Engineer: The target is a probable chorismate pyruvate-lyase from Pseudomonadota: MFDPNKFNWRIFNPDEGVPEHVCQWLLDSQSLTAKLRDKYIDFKVNVLSQQKDKPFDCELKSLGSVSHKTIFVREVELIGSNAPVVFARSVIPHTDDTNIILKIGSRPLGEILFNDPNIKRGQLEVGEFNNIWARRSTFSIGITNLLVTEIFLETLYA

The starting design is a 66-residue minibinder: MTLKEEILATIQQIIRDARRDGYEKALRFMQLLYRVHKGGYLEPELALEFIAEHRVENAKRKAAQQ

In silico complex, binder last:
Amino acid sequence: MFDPNKFNWRIFNPDEGVPEHVCQWLLDSQSLTAKLRDKYIDFKVNVLSQQKDKPFDCELKSLGSVSHKTIFVREVELIGSNAPVVFARSVIPHTDDTNIILKIGSRPLGEILFNDPNIKRGQLEVGEFNNIWARRSTFSIGITNLLVTEIFLETLYA
Amino acid sequence: MTLKEEILATIQQIIRDARRDGYEKALRFMQLLYRVHKGGYLEPELALEFIAEHRVENAKRKAAQQ
Repeated sequence: MFDPNKFNWRIFNPDEGVPEHVCQWLLDSQSLTAKLRDKYIDFKVNVLSQQKDKPFDCELKSLGSVSHKTIFVREVELIGSNAPVVFARSVIPHTDDTNIILKIGSRPLGEILFNDPNIKRGQLEVGEFNNIWARRSTFSIGITNLLVTEIFLETLYA
Repeated sequence: MTLKEEILATIQQIIRDARRDGYEKALRFMQLLYRVHKGGYLEPELALEFIAEHRVENAKRKAAQQ
């Protein structure tokens, strides 16, 4: 079960000894989806769930003021070579701003978020737990912030 | 002209109208809809539903301004 409290979230510091093969994924400013499509001819998104849920308190803190909003949690696996290579969790307050992206089905949310010039990416945070590396940042659509967390699985580095 | 092209042209006209009218909420929403639909991330039926919803909301907005 995913638990963001297990990761020590912080702003990336190059002196922290993140392995180089991990850095290329954590710090890439381009769309993760585009990079995975280049690496894996069989790339696809497997939607595990998208439903109303209560986020973890640390996620609510990252989002700022979202009181009294319905929140959807979307969890997916990004698949390469017939295996999950990234787990992605998106915490999406349901507003007039986000209604469109809640209806994309199995299509990759990250492609929309990284490629739209009106969507602003917040400060990148990096986390680690048992040598599993993750990143997260907010994205602003209109006046609504959503949080995307991506966990880079060991299969990605094989 | 394909259905996708017709939908995109409709969204572009709504964007032009929203920009002319200073309707900032609709402008942001329709710009996102345009890019999502152009990119193939949204079924045409859903894009048409968002257009129809916009037209209802815009009519309410214009009536409230009278």

What is the site like?

Analyst: It mixes hydrophobic target residues, including I100, I101, I112, I119 and I141, with charged ones such as D96, K103, R107, E111 and D116. In what follows, residues numbered 96 or higher are the target's, and the rest are the binder's. All structures and outcomes are computed rather than measured, so real binding may differ.

Engineer: What happens with L33K and R35K in the binder's second helix?

Analyst: The starting design has no reliable placement on the target, so the old contacts are unknown. This design scores below it and is just as hard to place, leaving no contacts to explain the result.

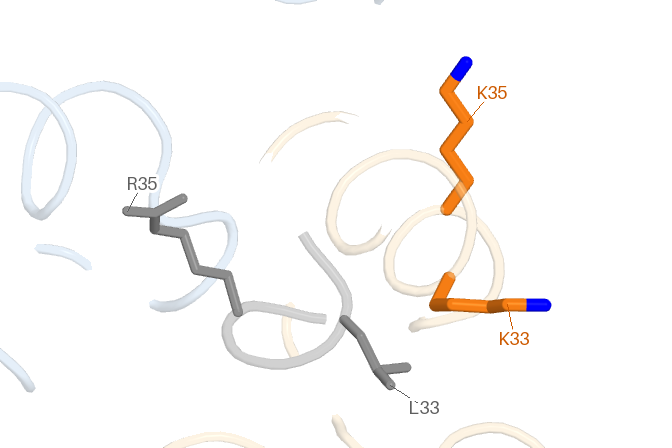
L33K and R35K, with the old binder laid onto the new pose; close-ups show old side chains in gray, new ones in orange and any nearby target residues in blue. Throughout, dashed lines are the polar contacts of just the one model drawn; the text counts only contacts that most of the models share.

Engineer: And F29I with L33F?

Analyst: Neither old residue has known contacts. The design is less likely to bind, by the model. The aromatic ring moves one turn along the helix, and the placement remains uncertain.

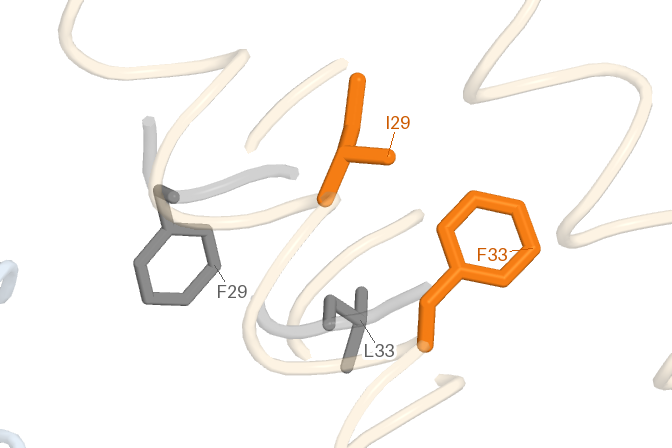
F29I and L33F, with the old binder laid onto the new pose.

Engineer: What if F29V accompanies L33F?

Analyst: From the same unplaced start, this also scores below the baseline. Valine and isoleucine both suit helices less well than leucine-like unbranched or gamma-branched residues, which may matter at position 29, but both designs also share L33F.

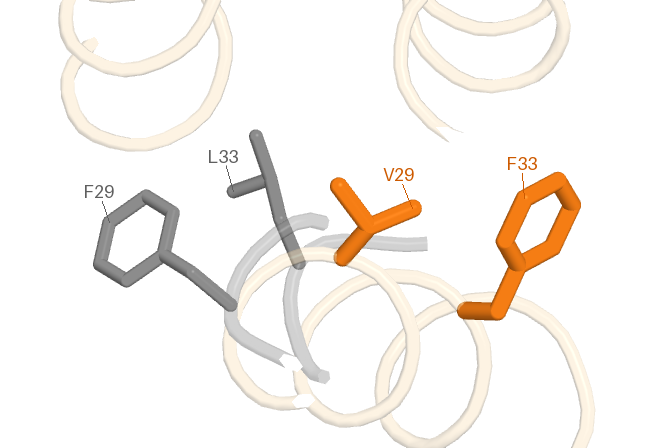
F29V and L33F, with the old binder superimposed on the new pose.

Engineer: What about R16E and R55E?

Analyst: These arginines lie in the first and third helices, with no assignable partners. The pair is predicted to be advantageous and becomes the baseline. The binder now has a defined position, although neither glutamate steadily touches the target. The shift in overall charge may help indirectly.

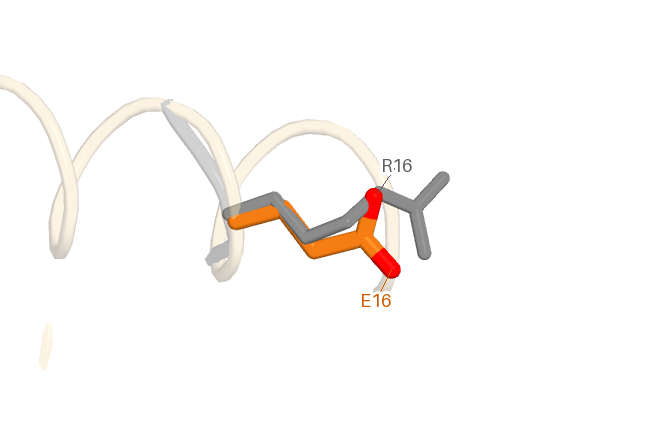
R16E, with no target residue near enough to draw.

Engineer: How do A26G and L32F fare on that baseline?

Analyst: Both are in the second helix, where A26 has no lasting target contact and L32 rests against I100. The design is predicted to bind more tightly, and both replacements carry forward. F32 reaches I100, I101, I112, D116, I119 and I141, while G26 gains no partner. Elsewhere, Q31 loses a hydrogen bond to N118 and R35 leaves P117. The larger ring probably fills the isoleucine cluster better, though a contribution from G26 cannot be excluded.

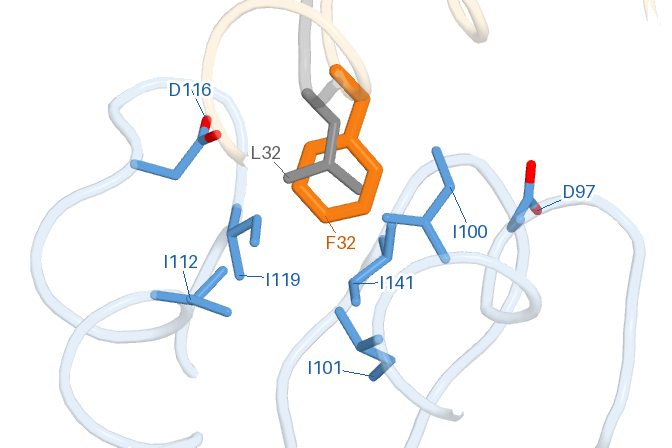
L32F among target residues D97, I100, I101, I112, D116, I119 and I141.

Engineer: What do F32L and E43S do?

Analyst: F32 occupies that cluster, and E43, in the loop after the second helix, lies against R107 and forms a salt bridge with it. The design scores far below the baseline and cannot be placed reliably. Less hydrophobic bulk, the missing charge or both could be responsible.

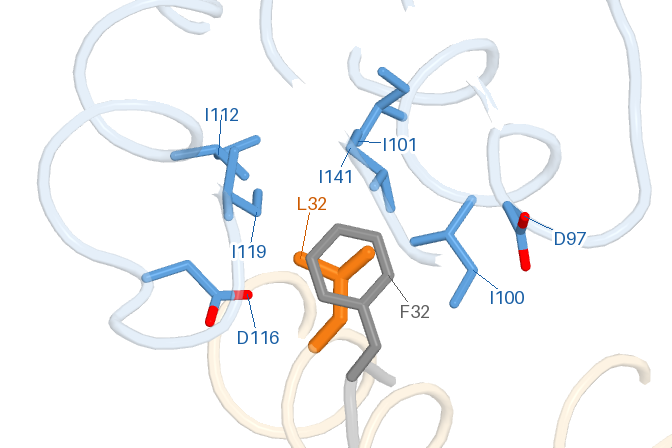
F32L beside the target's I100, I101, I112, I119 and I141.

Engineer: And F32Y with E53L?

Analyst: F32 has the same partners, while E53 in the third helix only grazes N99. The design is predicted to bind much more weakly, with no dependable pose. Tyrosine's hydroxyl may be costly to bury among isoleucines, but E53L clouds that inference.

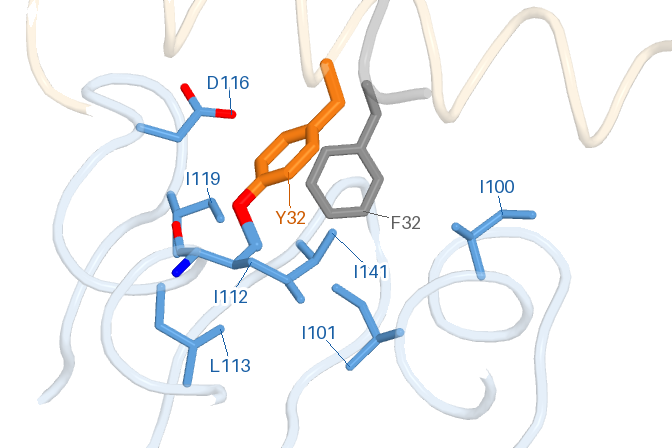
F32Y with target residues I100, I101, I112, L113, D116, I119 and I141.

Engineer: What about E16R and L46P?

Analyst: E16 has no steady partner, and L46, early in the third helix, brushes K103. This design scores far above the baseline and replaces it. The restored R16 makes no steady contact, and P46 still only brushes K103. R35 shifts its packing from D116 to P117. These small changes hardly explain the gain. Proline may stabilize the start of the helix and orient the preceding loop, but its effect is not isolated.

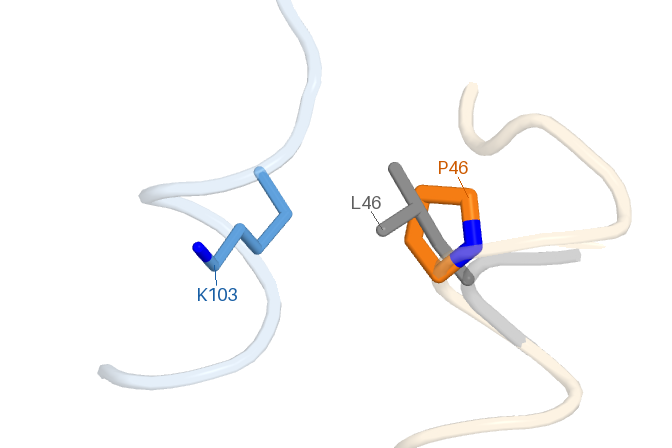
L46P next to the target's K103.

Engineer: In that loop, what do L42M and E43W do?

Analyst: L42 leans on K103, and E43 pairs with R107. The replacements are predicted to be very damaging, and the pose becomes uncertain. Tryptophan cannot supply the negative charge, and flexible methionine may pack less firmly.

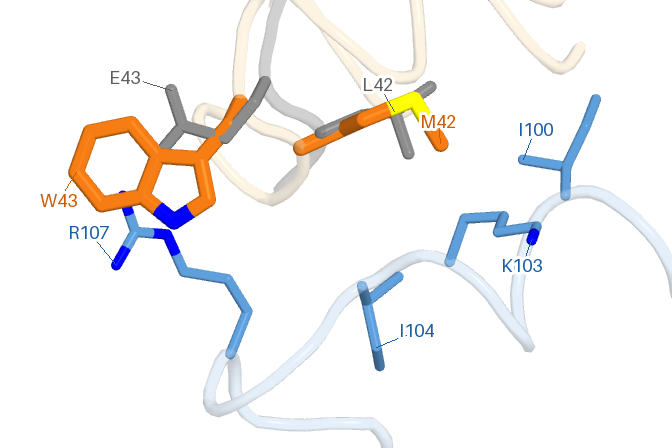
L42M and E43W near target residues I100, K103, I104 and R107.

Engineer: How about G26A with E43A?

Analyst: G26 has no regular target contact, while E43 makes the R107 salt bridge. The design is much less likely to bind, by the model, and has no clear placement. Losing the carboxylate is a plausible cause, though a methyl at position 26 could alter the binder's own packing.

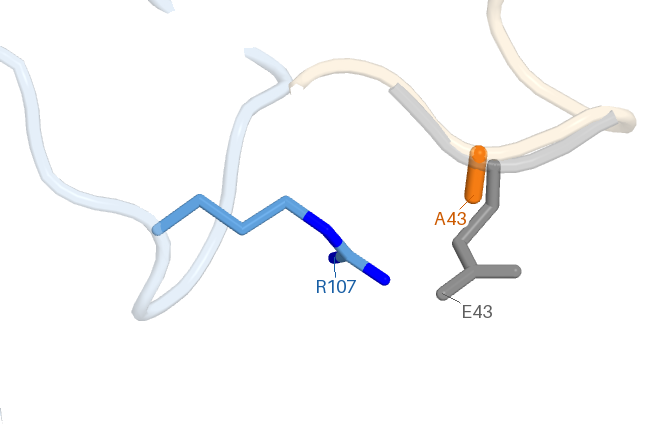
E43A and the target's R107, with the variant laid onto the earlier pose.

Engineer: What comes of K25G and L33F?

Analyst: In the second helix, K25 packs against D96 and pairs with its charge, while L33 touches I100. The design scores far below the baseline, with no trustworthy contacts. Glycine removes the charge and may loosen the helix, and phenylalanine may crowd I100.

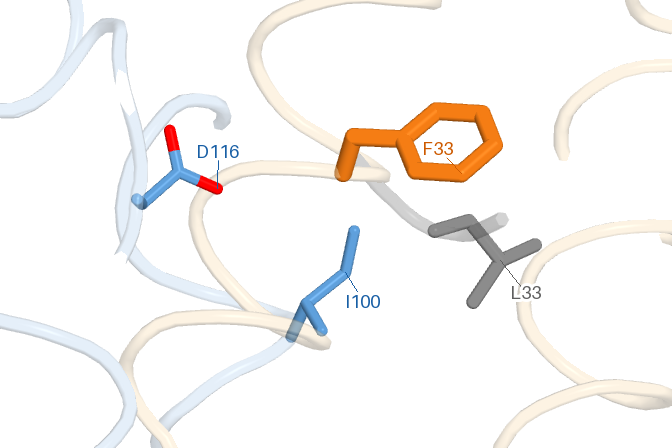
L33F near the target's I100 and D116, overlaid on the earlier pose.

Engineer: And G40N with F50L?

Analyst: G40 in the loop makes a backbone hydrogen bond to R107. F50 in the third helix lies across N99, I100 and K103. The design is predicted to bind far more weakly, and its position is unresolved. The loop may need a backbone shape that favors glycine, and leucine may cover less surface than the ring.

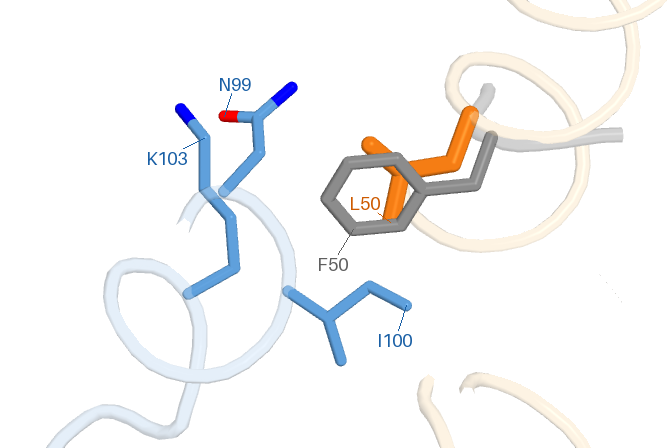
F50L with the target's N99, I100 and K103, overlaid on the earlier pose.

Engineer: What about Q31E with F32L?

Analyst: Q31 now has no steady partner, whereas F32 sits among the isoleucines. The pair is predicted to be highly damaging and leaves no reliable pose. Loss of the ring is the likelier cause, although a new negative charge near the target's aspartates could contribute.

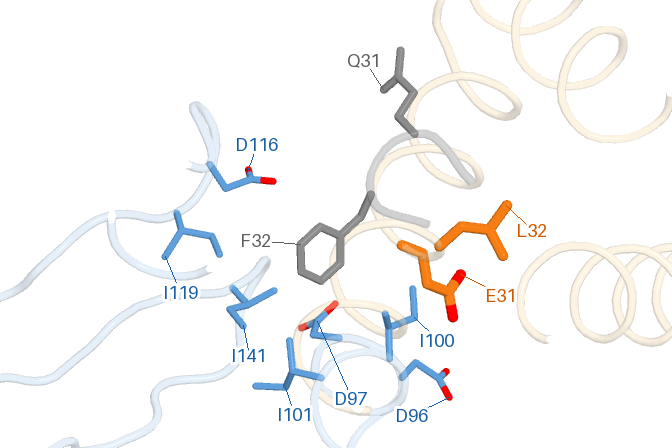
Q31E and F32L on the earlier pose, with target residues including D96, D97, I100 and D116.

Engineer: Suppose the replacements are L33Y and F50Y?

Analyst: Both old residues touch I100, and F50 also meets N99 and K103. This scores far below the baseline and finds no settled position. Position 33 may lack room for a ring, or the added hydroxyls may be buried without hydrogen-bond partners.

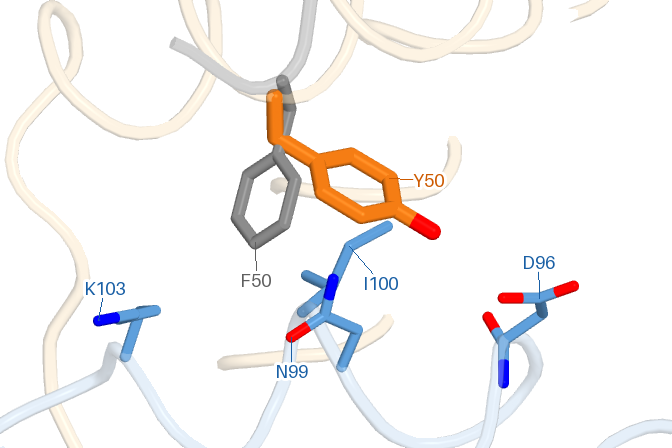
F50Y on the earlier pose, beside the target's D96, N99, I100 and K103.

Engineer: How do Y41H and L42Y fare?

Analyst: Y41 in the loop contacts R107, P108, E111 and I112, and hydrogen-bonds to E111. L42 rests on K103. By the model, the design is far less likely to bind, and its contacts cannot be assigned. Histidine may fall short of E111, while tyrosine may be too bulky at position 42.

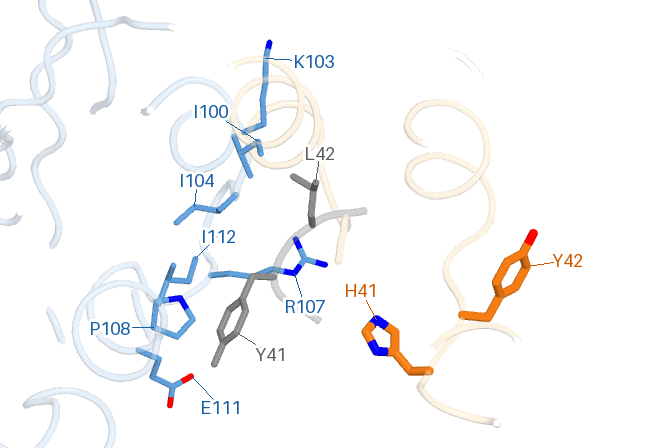
Y41H and L42Y on the earlier pose, with target residues including K103, R107, P108, E111 and I112.

Engineer: And G40Y with E43D?

Analyst: Both old residues hold R107, G40 by a backbone hydrogen bond and E43 by charge. The design is predicted to bind much more weakly and has no secure placement. Aspartate keeps the charge but has less reach, and tyrosine may distort the loop.

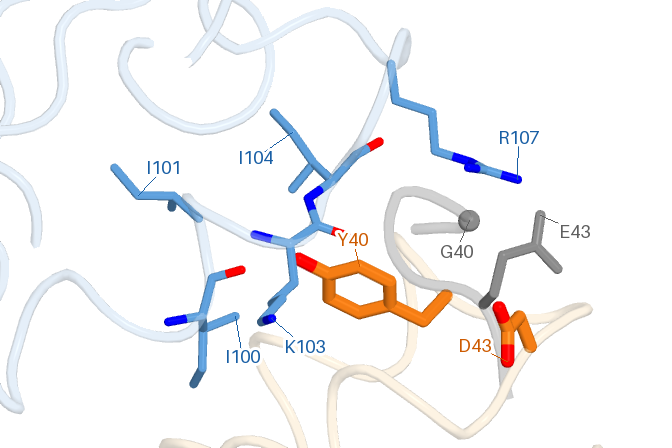
G40Y and E43D on the earlier pose, near the target's I100, I101, K103, I104 and R107.

Engineer: What happens with Q13E and F32L?

Analyst: Q13 in the first helix has no consistent target contact, and F32 fills the hydrophobic cluster. The design scores far below the baseline, its pose uncertain. Since Q13 lies outside the interface, suspicion again falls on the smaller side chain at position 32.

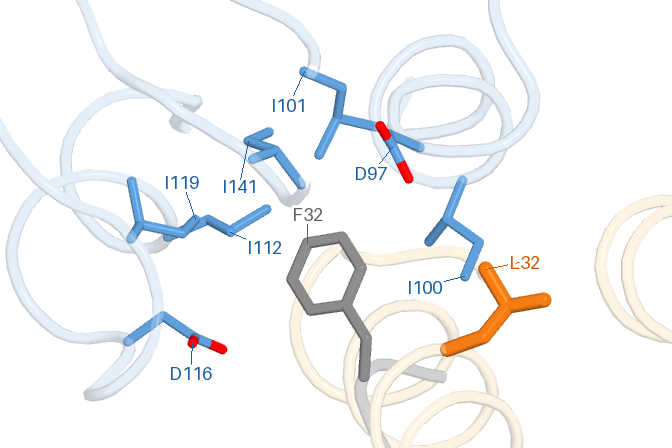
F32L on the earlier pose, among target residues including I100, I101, I112, I119 and I141.

Engineer: And G26A with F32L?

Analyst: Of the old residues, only F32 steadily touches the target, at the isoleucines and D116. Reverting both is predicted to be very damaging, and no clear pose emerges. This agrees with the earlier gain from the opposite replacements, but still does not separate them.

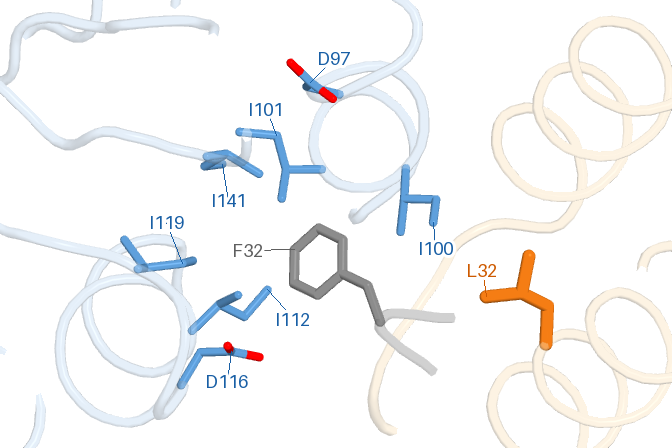
F32L overlaid on the earlier pose, with the target's D97, I100, I101, I112, D116, I119 and I141.

Engineer: Which design is best overall?

Analyst: The baseline carrying A26G, L32F, L46P and R55E, which scores far above the start and has a confidently predicted interface: MTLKEEILATIQQIIRDARRDGYEKGLRFMQFLYRVHKGGYLEPEPALEFIAEHEVENAKRKAAQQ

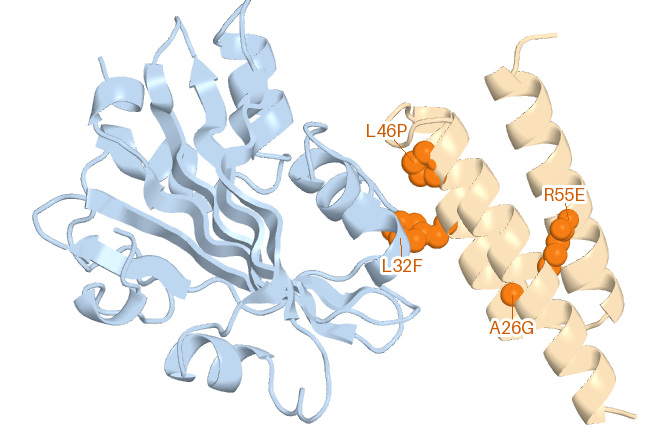
The whole final complex, with the target pale blue, the binder pale orange and side chains that differ from the start as orange spheres.

Engineer: So what does this target want from a binder?

Analyst: The predictions favor a hydrophobic face centered on the target's I100. Phenylalanine at binder position 32 reaches into the isoleucine cluster, supported by F29, L33 and F50 on I100, and by V36 on I100 and I112. Around that face they favor complementary charges, pairing K25 with D96, R35 with D116 and E43 with R107. In the loop, G40 provides a backbone hydrogen bond to R107, Y41 packs while hydrogen-bonding to E111, and L42 lies against K103. G26, P46 and E55 are worth keeping, though any benefit is probably indirect.

The predictions disfavor designs with leucine or tyrosine at 32 or 50, a ring or lysine at 33, a side chain at 40, or a shorter or uncharged residue at 43. Because the replacements all come in pairs, each preference is an inference, best supported where it recurs, at positions 32, 33 and 43.